The binder, a nanobody, covers a mostly helical surface toward the C-terminal end of a TPR repeat-containing protein from Clostridiaceae, where hydrophobic side chains lie among polar and charged ones. All structures and binding changes here are computed predictions, not measurements.

Target sequence: MSYFQEGNKLYNSKNYLEALDYYEKSIKLKENLACSYYNAGVCLIKTKDYLNAITYIKKAIDLSEDSKYYFNLAYSYAMLNNTRKALLYFNRAWALNSKDEDCEKAINLLLKKVT

Starting nanobody: QLQLVESGGGLVQPGGSLRLSCEASGFTSNWLQDAWYRQAPGKQRELVAFILISGDTNYADSVKGRFTISRDNAKNTVYLQMNSLRPEDTAIYYCAKRIRLPSGRINSYWGKGTPVTVSS

A model of the two together, with the target as the first chain:
Amino acid sequence: MSYFQEGNKLYNSKNYLEALDYYEKSIKLKENLACSYYNAGVCLIKTKDYLNAITYIKKAIDLSEDSKYYFNLAYSYAMLNNTRKALLYFNRAWALNSKDEDCEKAINLLLKKVT
Amino acid sequence: QLQLVESGGGLVQPGGSLRLSCEASGFTSNWLQDAWYRQAPGKQRELVAFILISGDTNYADSVKGRFTISRDNAKNTVYLQMNSLRPEDTAIYYCAKRIRLPSGRINSYWGKGTPVTVSS
Repeated sequence: MSYFQEGNKLYNSKNYLEALDYYEKSIKLKENLACSYYNAGVCLIKTKDYLNAITYIKKAIDLSEDSKYYFNLAYSYAMLNNTRKALLYFNRAWALNSKDEDCEKAINLLLKKVT
Repeated sequence: QLQLVESGGGLVQPGGSLRLSCEASGFTSNWLQDAWYRQAPGKQRELVAFILISGDTNYADSVKGRFTISRDNAKNTVYLQMNSLRPEDTAIYYCAKRIRLPSGRINSYWGKGTPVTVSS
């Protein structure tokens, strides 16, 4: 079983910090690299470490574009009260999947705050 | 009934300029955000720029310093001034508008797109 698969099992058991350790090992081996960075970032979101989540998710984005990556990057910025970057990345997520109702709601909520 | 019509696209040489326009007709009050998106052949749609009613602007890194989004409120028109165009800017460009309705709900509207080709 790969480090990536071990991380997924621990994530599904809500053991986010231990899952993060396995995703770090997966990253070191370049195993499922974009997904490993992203899943590590989500573990950091689950433990409310939004600054480090941003760093990891940006690494995933450098390797591959995905609406989920932009969504959780934007979410992390929103939780840090960086509305400008949150709107930027929610709009990027929306460009990739304009039927995502959660993304639309997030954009609209933020627009109400700045207007 | 709100309708968005893009214009100003076309064929241009690298290093050239184009000015895209997106005119809205119909219901026009309480706009919140205007944006430009683009989609190149074989690629996913991406955000180019947006402008908020506050005047705040935001740009994709790939166009920053070359493109300028602006708005004429009297004409209810949003513009994209595209300078120093490159072949990678070739795409269909779409405007999008988010408007608060009298009910308080925010609706999103898309234009049909205007093609831009940057080629020697």

Numbering runs sequentially along each chain, with no antibody scheme. At the start, the binder's framework meets target Asn91, Arg92 and Trp94 to Leu96, while CDR3 lies across target Trp94 and the stretch from Glu104 to Lys112. CDR1 reaches target Asn91, Leu111 and Thr115, and CDR2 reaches target Arg84, Leu87, Leu88 and Thr115. Every mutation is in the binder, and each mutant is made from and compared with the best design so far, called the reference.

In silico, Arg98→Trp should raise affinity for the target. The CDR3 arginine lies against target Trp94, Ile107 and Leu111 and forms a salt bridge with target Glu104. Tryptophan keeps the packing and gives up the salt bridge, while binder Phe50 gains contact with target Asn91. A broad aromatic ring plausibly suits this hydrophobic patch better than a flexible, charged chain. The mutant becomes the reference.

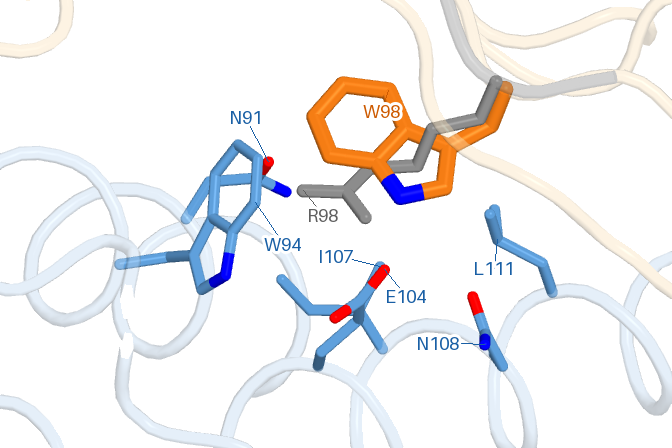
Arg98→Trp, with the old side chain in gray, the new one in orange, and target residues including Trp94, Glu104, Ile107 and Leu111 in blue. Here and below, any dashes link polar atoms that lie close in one sampled model; only those that persist from model to model count as bonds in the text.

Thr57→Glu + Tyr59→Asp versus the reference: the predicted binding advantage goes to the reference. In CDR2, the backbone of Thr57 hydrogen-bonds to target Arg84, which Glu57 only grazes. Position 59 hardly reaches target Arg92 in either form, and binder Phe50 loses target Asn91. The lost contacts may account for the decline, though the two mutations cannot be separated.

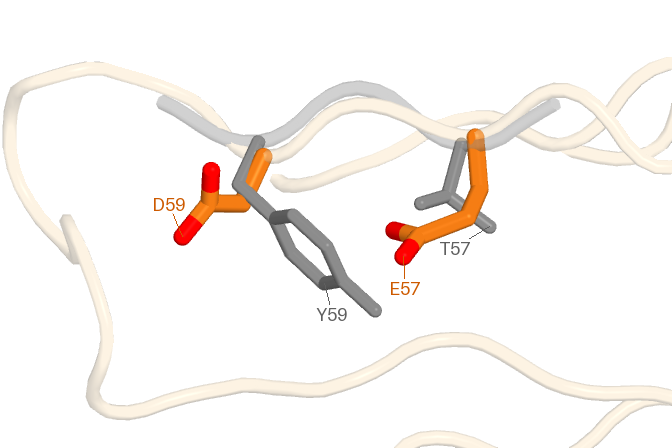
Thr57→Glu + Tyr59→Asp, with no target residue near enough to be drawn.

The modelled complex with the binder bearing Ser108→Pro is likely tighter than with the reference. The CDR3 serine hydrogen-bonds to target Glu104, whereas proline rests against both target Trp94 and Glu104. Binder Trp98 now reaches that glutamate too. The added packing, perhaps with a stiffer loop, appears to outweigh the hydrogen bond. Pro108 is carried forward alongside Trp98.

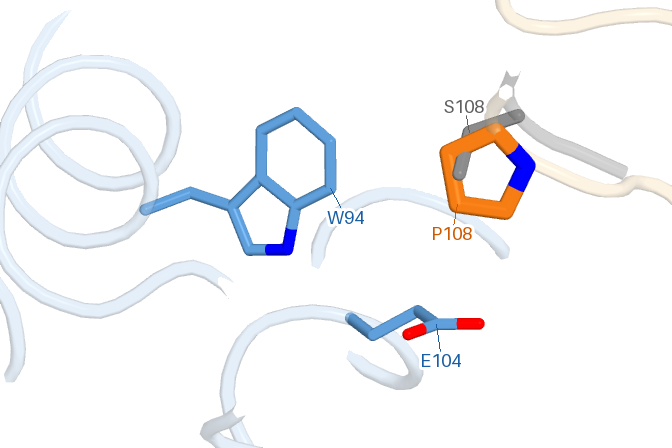
Ser108→Pro beside target Trp94 and Glu104.

Introduced into this binder, Arg105→Glu + Ile106→Thr is a large predicted setback for binding. CDR3 position 105 has no stable contact with the target before or after. Its neighbour Ile106 lies against target Asn108 and Lys112 and hydrogen-bonds to that asparagine through its backbone; threonine retains only the packing on the asparagine. The smaller, more polar side chain may seat the loop poorly, although the charge reversal next door could also contribute.

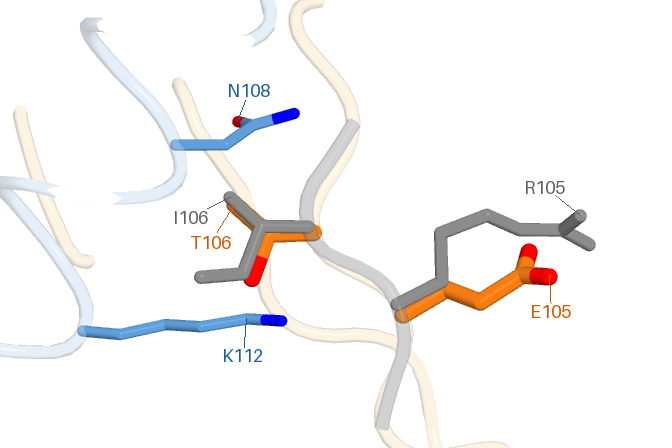
Arg105→Glu + Ile106→Thr with target Asn108 and Lys112.

By computation, Trp31→Tyr + Trp98→Ile should lower affinity sharply. Neither residue at CDR1 position 31 engages the target steadily. Trp98 presses against target Trp94, Glu104, Ile107 and Leu111, a surface that isoleucine merely skims. Binder Leu32, Gln33 and Tyr37 also lose packing, and new contacts from binder Arg100 and Gly104 around target Asn108 do not compensate. Losing the ring at 98 is a plausible cause, but this pair does not isolate it.

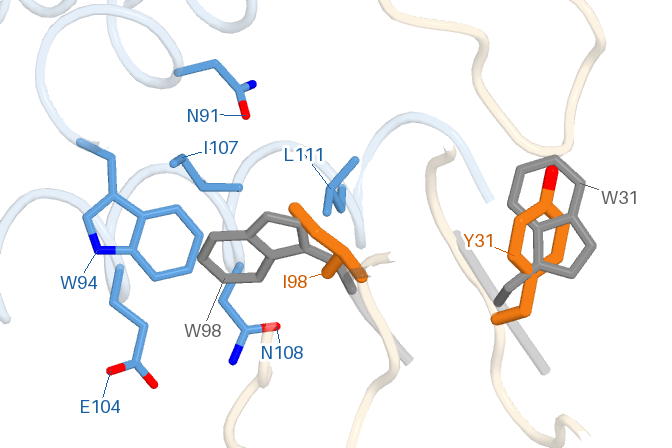
Trp31→Tyr + Trp98→Ile with target residues including Trp94, Ile107 and Leu111.

Gln33→Met against the reference is a tie in predicted binding. The CDR1 glutamine hydrogen-bonds to target Asn91 and leans on target Leu111. Methionine, of similar length, packs against both without the hydrogen bond, which suggests that packing can stand in for it. The reference keeps Gln33.

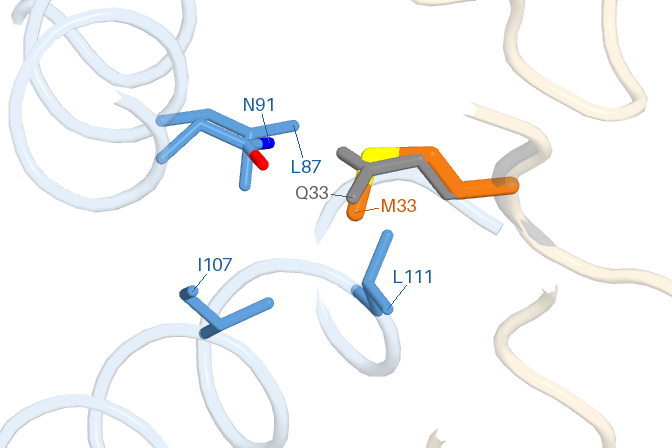
Gln33→Met among target Leu87, Asn91, Ile107 and Leu111.

The complex bearing Asn58→Gln + Trp98→Tyr is predicted to be looser than with the reference. At CDR2 position 58, both amides only brush target Arg84 and Leu88. Tyr98 still covers target Trp94, Ile107 and Leu111 but no longer reaches target Glu104. The smaller ring may fill the site less well, though an effect of Gln58 cannot be excluded.

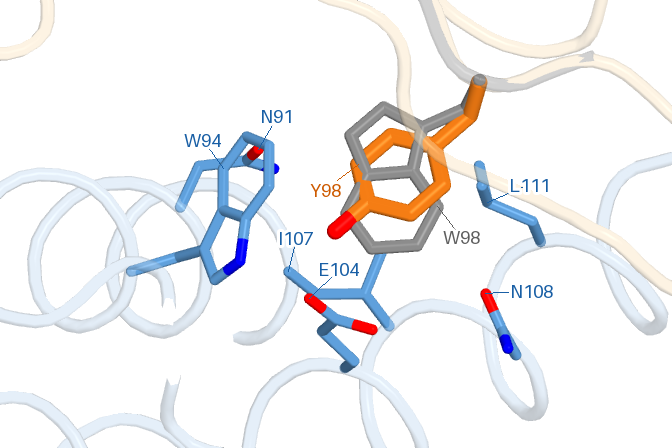
Trp98→Tyr with target residues including Trp94, Glu104, Ile107 and Leu111.

Gln33→Tyr + Pro108→Tyr is a severe setback for computed binding. In the reference, Gln33 contacts target Asn91 and Leu111, and Pro108 contacts target Trp94 and Glu104. The mutant cannot be placed reliably on the target, so there are no new contacts to interpret. Crowding by one or both bulky rings is a possibility only.

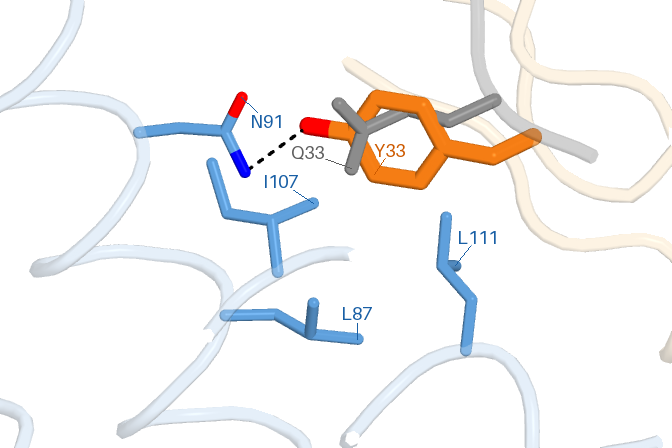
Gln33→Tyr with target Leu87, Asn91, Ile107 and Leu111.

In silico, Asn58→Ile should leave affinity about where it is. Isoleucine settles against target Arg84 and Leu88, which the asparagine scarcely meets. Binder Asp56 also gains a salt bridge to target Arg84, and binder Ile106 reaches target Leu111. The contacts do not explain why these gains bring no benefit, and Asn58 stays.

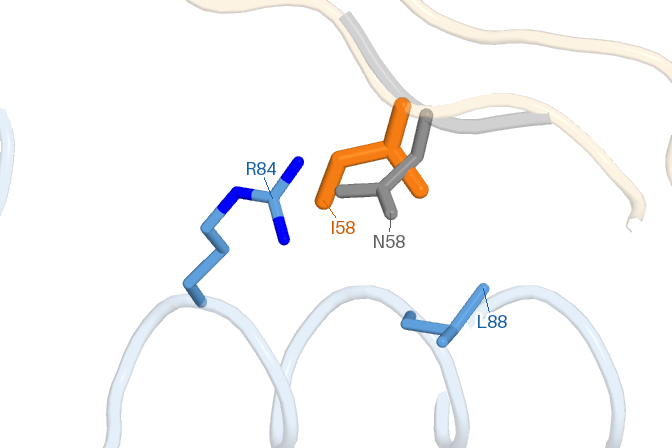
Asn58→Ile beside target Arg84 and Leu88.

Between Phe50→His + Asn58→Tyr and the reference, predicted binding favors the reference. In CDR2, Phe50 spans target Leu87, Leu88 and Asn91, whereas histidine holds only Leu88. Tyr58 gains contact with that same leucine. A smaller, more polar ring at 50 probably covers the leucine pair less well, although either mutation could be responsible.

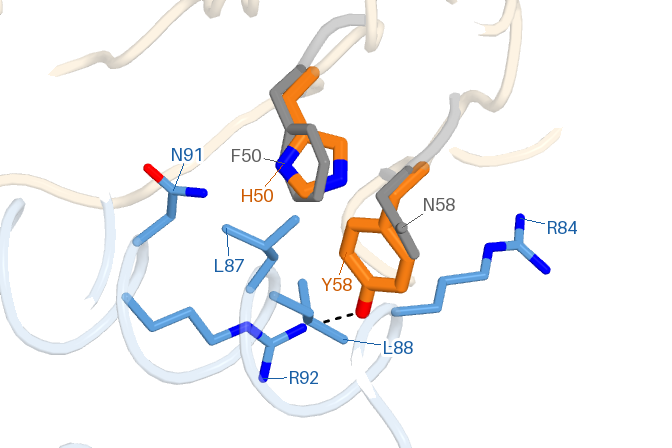
Phe50→His + Asn58→Tyr with target residues including Leu87, Leu88 and Asn91.

With Trp98→Ala, the modelled complex is likely about as tight as with the reference. Alanine retains only target Trp94 from the tryptophan's contacts, and the binder shifts position. Binder Leu32 and Gln33 let go of target Leu111, and Leu32 also leaves target Thr115. In exchange, Gln33 meets target Trp94, binder Leu47 meets target Ala95, and binder Tyr37 hydrogen-bonds to that alanine's backbone. The new seating may offset the missing ring, so the tie does not show that the tryptophan is idle. Trp98 stays.

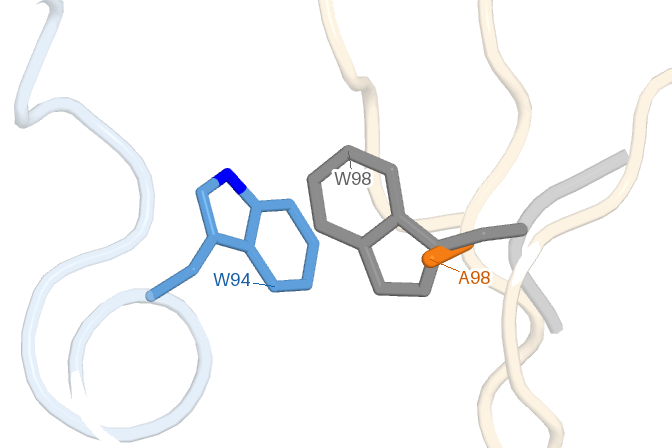
Trp98→Ala beside target Trp94, with the old binder laid onto the new pose.

Introduced into the reference, Leu52→Arg is expected to be a major setback for binding. This CDR2 leucine sits against target Leu87, and with arginine no dependable arrangement of the complex emerges. A long, charged side chain presumably fits poorly at this hydrophobic contact, but no new contacts are available to confirm it.

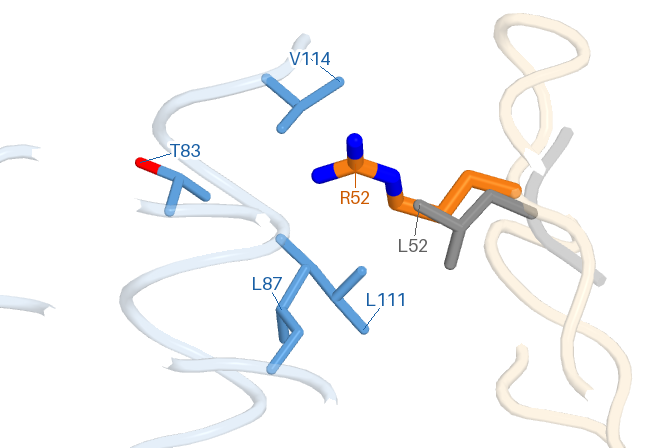
Leu52→Arg with target Thr83, Leu87, Leu111 and Val114.

Trp98→Ile on its own is predicted to lower affinity. Isoleucine keeps target Trp94 but loses target Glu104, Ile107 and Leu111. Binder Tyr37 loses its hydrogen bond to target Asn91, and CDR1 packing thins. New contacts, from binder Leu52 to target Val114 and from binder Arg100 to target Asn108 and Lys112, apparently fall short of replacing them. The decline is milder than in the pair with Trp31→Tyr, suggesting that position 31 matters there despite lacking a steady contact.

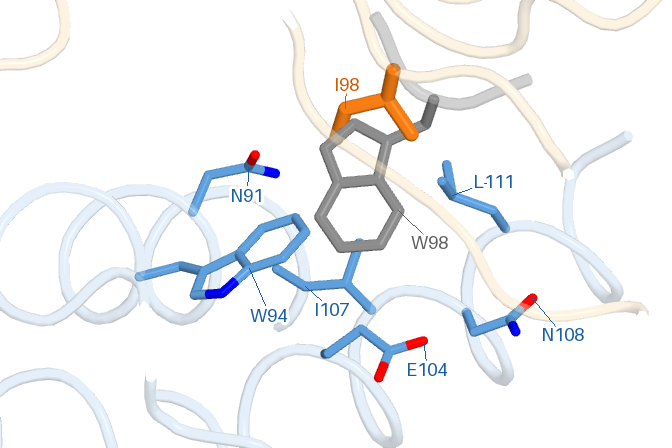
Trp98→Ile with target residues including Asn91, Trp94, Ile107 and Leu111.

Trp98→Met versus the reference: a large computed binding advantage to the reference. Methionine remains against target Trp94 and Leu111 but loses target Glu104 and Ile107. A flexible chain may be a poor substitute for a flat, rigid ring in this pose. The contacts do not explain why it fares worse than isoleucine, and the alanine result rules out a simple trend with size.

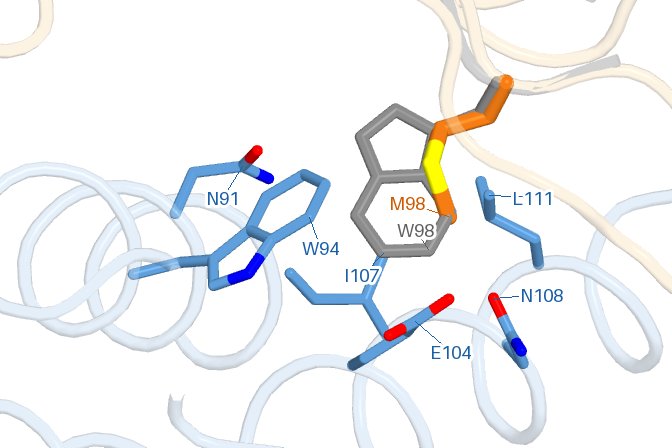
Trp98→Met with target residues including Trp94, Glu104, Ile107 and Leu111.

The modelled complex bearing Phe50→Val is likely looser than with the reference. Valine makes no lasting contact where phenylalanine covers target Leu87, Leu88 and Asn91. Binder Asp56 gains a salt bridge to target Arg84 and binder Ile106 gains target Leu111, without making up the difference. Hydrophobicity alone seems insufficient at position 50, where the side chain also needs reach.

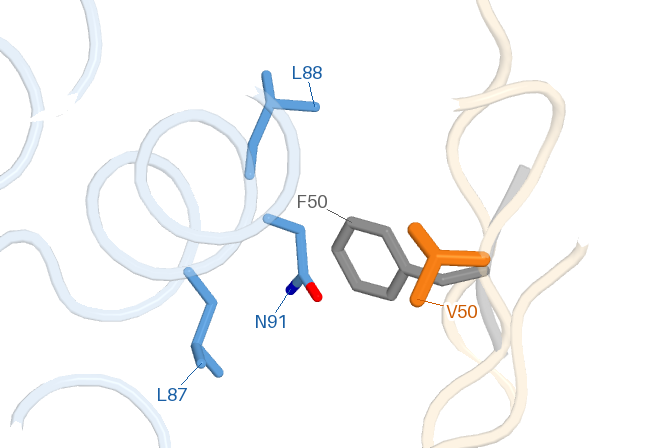
Phe50→Val with target Leu87, Leu88 and Asn91.

Introduced into this binder, Phe50→Tyr + Pro102→Arg is a predicted improvement for binding. Tyrosine preserves the ring's contacts with target Leu87, Leu88 and Asn91 and adds a hydrogen bond to the backbone of target Leu88. CDR3 position 102 has no steady contact in either form. In the framework, binder Arg45 gains hydrogen bonds to target Ser98 and the backbone of target Ala95. The tyrosine hydroxyl offers a direct explanation, but neither mutation is tested alone, so the credit belongs to the pair. Both are carried forward.

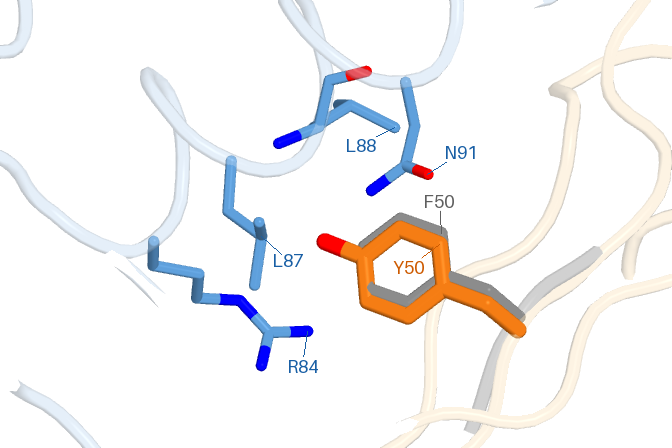
Phe50→Tyr with target Arg84, Leu87, Leu88 and Asn91.

The best design overall carries Phe50→Tyr + Arg98→Trp + Pro102→Arg + Ser108→Pro. It is predicted to bind far better than the starting nanobody, with moderate confidence in the modelled interface.

Final sequence: QLQLVESGGGLVQPGGSLRLSCEASGFTSNWLQDAWYRQAPGKQRELVAYILISGDTNYADSVKGRFTISRDNAKNTVYLQMNSLRPEDTAIYYCAKWIRLRSGRINPYWGKGTPVTVSS

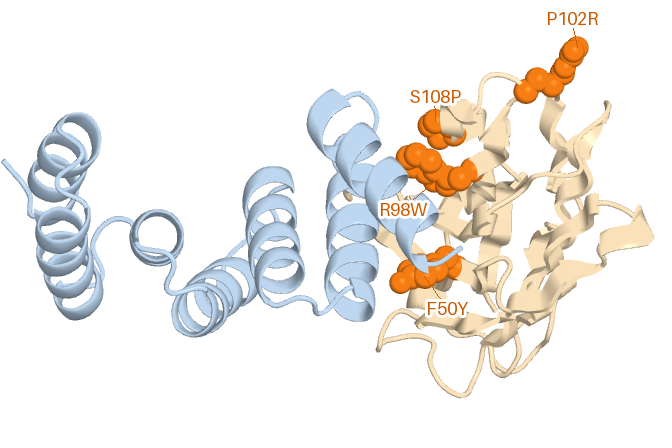
The whole final complex, with the target in pale blue, the binder in pale orange, and the side chains that differ from the start as orange spheres.

Against this target, the predictions favor a binder that lays rings over two hydrophobic patches. On the patch formed by target Trp94, Ile107 and Leu111, they favor tryptophan at binder position 98 and proline at 108, even at the cost of polar bonds to target Glu104. On target Leu87 and Leu88, they favor phenylalanine or tyrosine at binder position 50, with Tyr50 doing best in the company of Arg102. Nonpolar binder Leu52 and Ile106 appear worth keeping, while position 33 accepts glutamine or methionine and position 58 asparagine or isoleucine. Framework Tyr37, Arg45, Leu47 and Trp110 also carry the modelled interface, though no mutant tests them.

The predictions disfavor isoleucine or methionine at binder position 98, where alanine only draws level with a shifted pose, as well as valine at 50 and arginine at 52. Judged only as pairs, they also disfavor acidic residues at 57 and 59, tyrosines at 33 and 108, Glu105 with Thr106, His50 with Tyr58, and Gln58 with Tyr98. An added salt bridge to target Arg84 accompanies no predicted gain, so covering the hydrophobic patches looks like the better priority.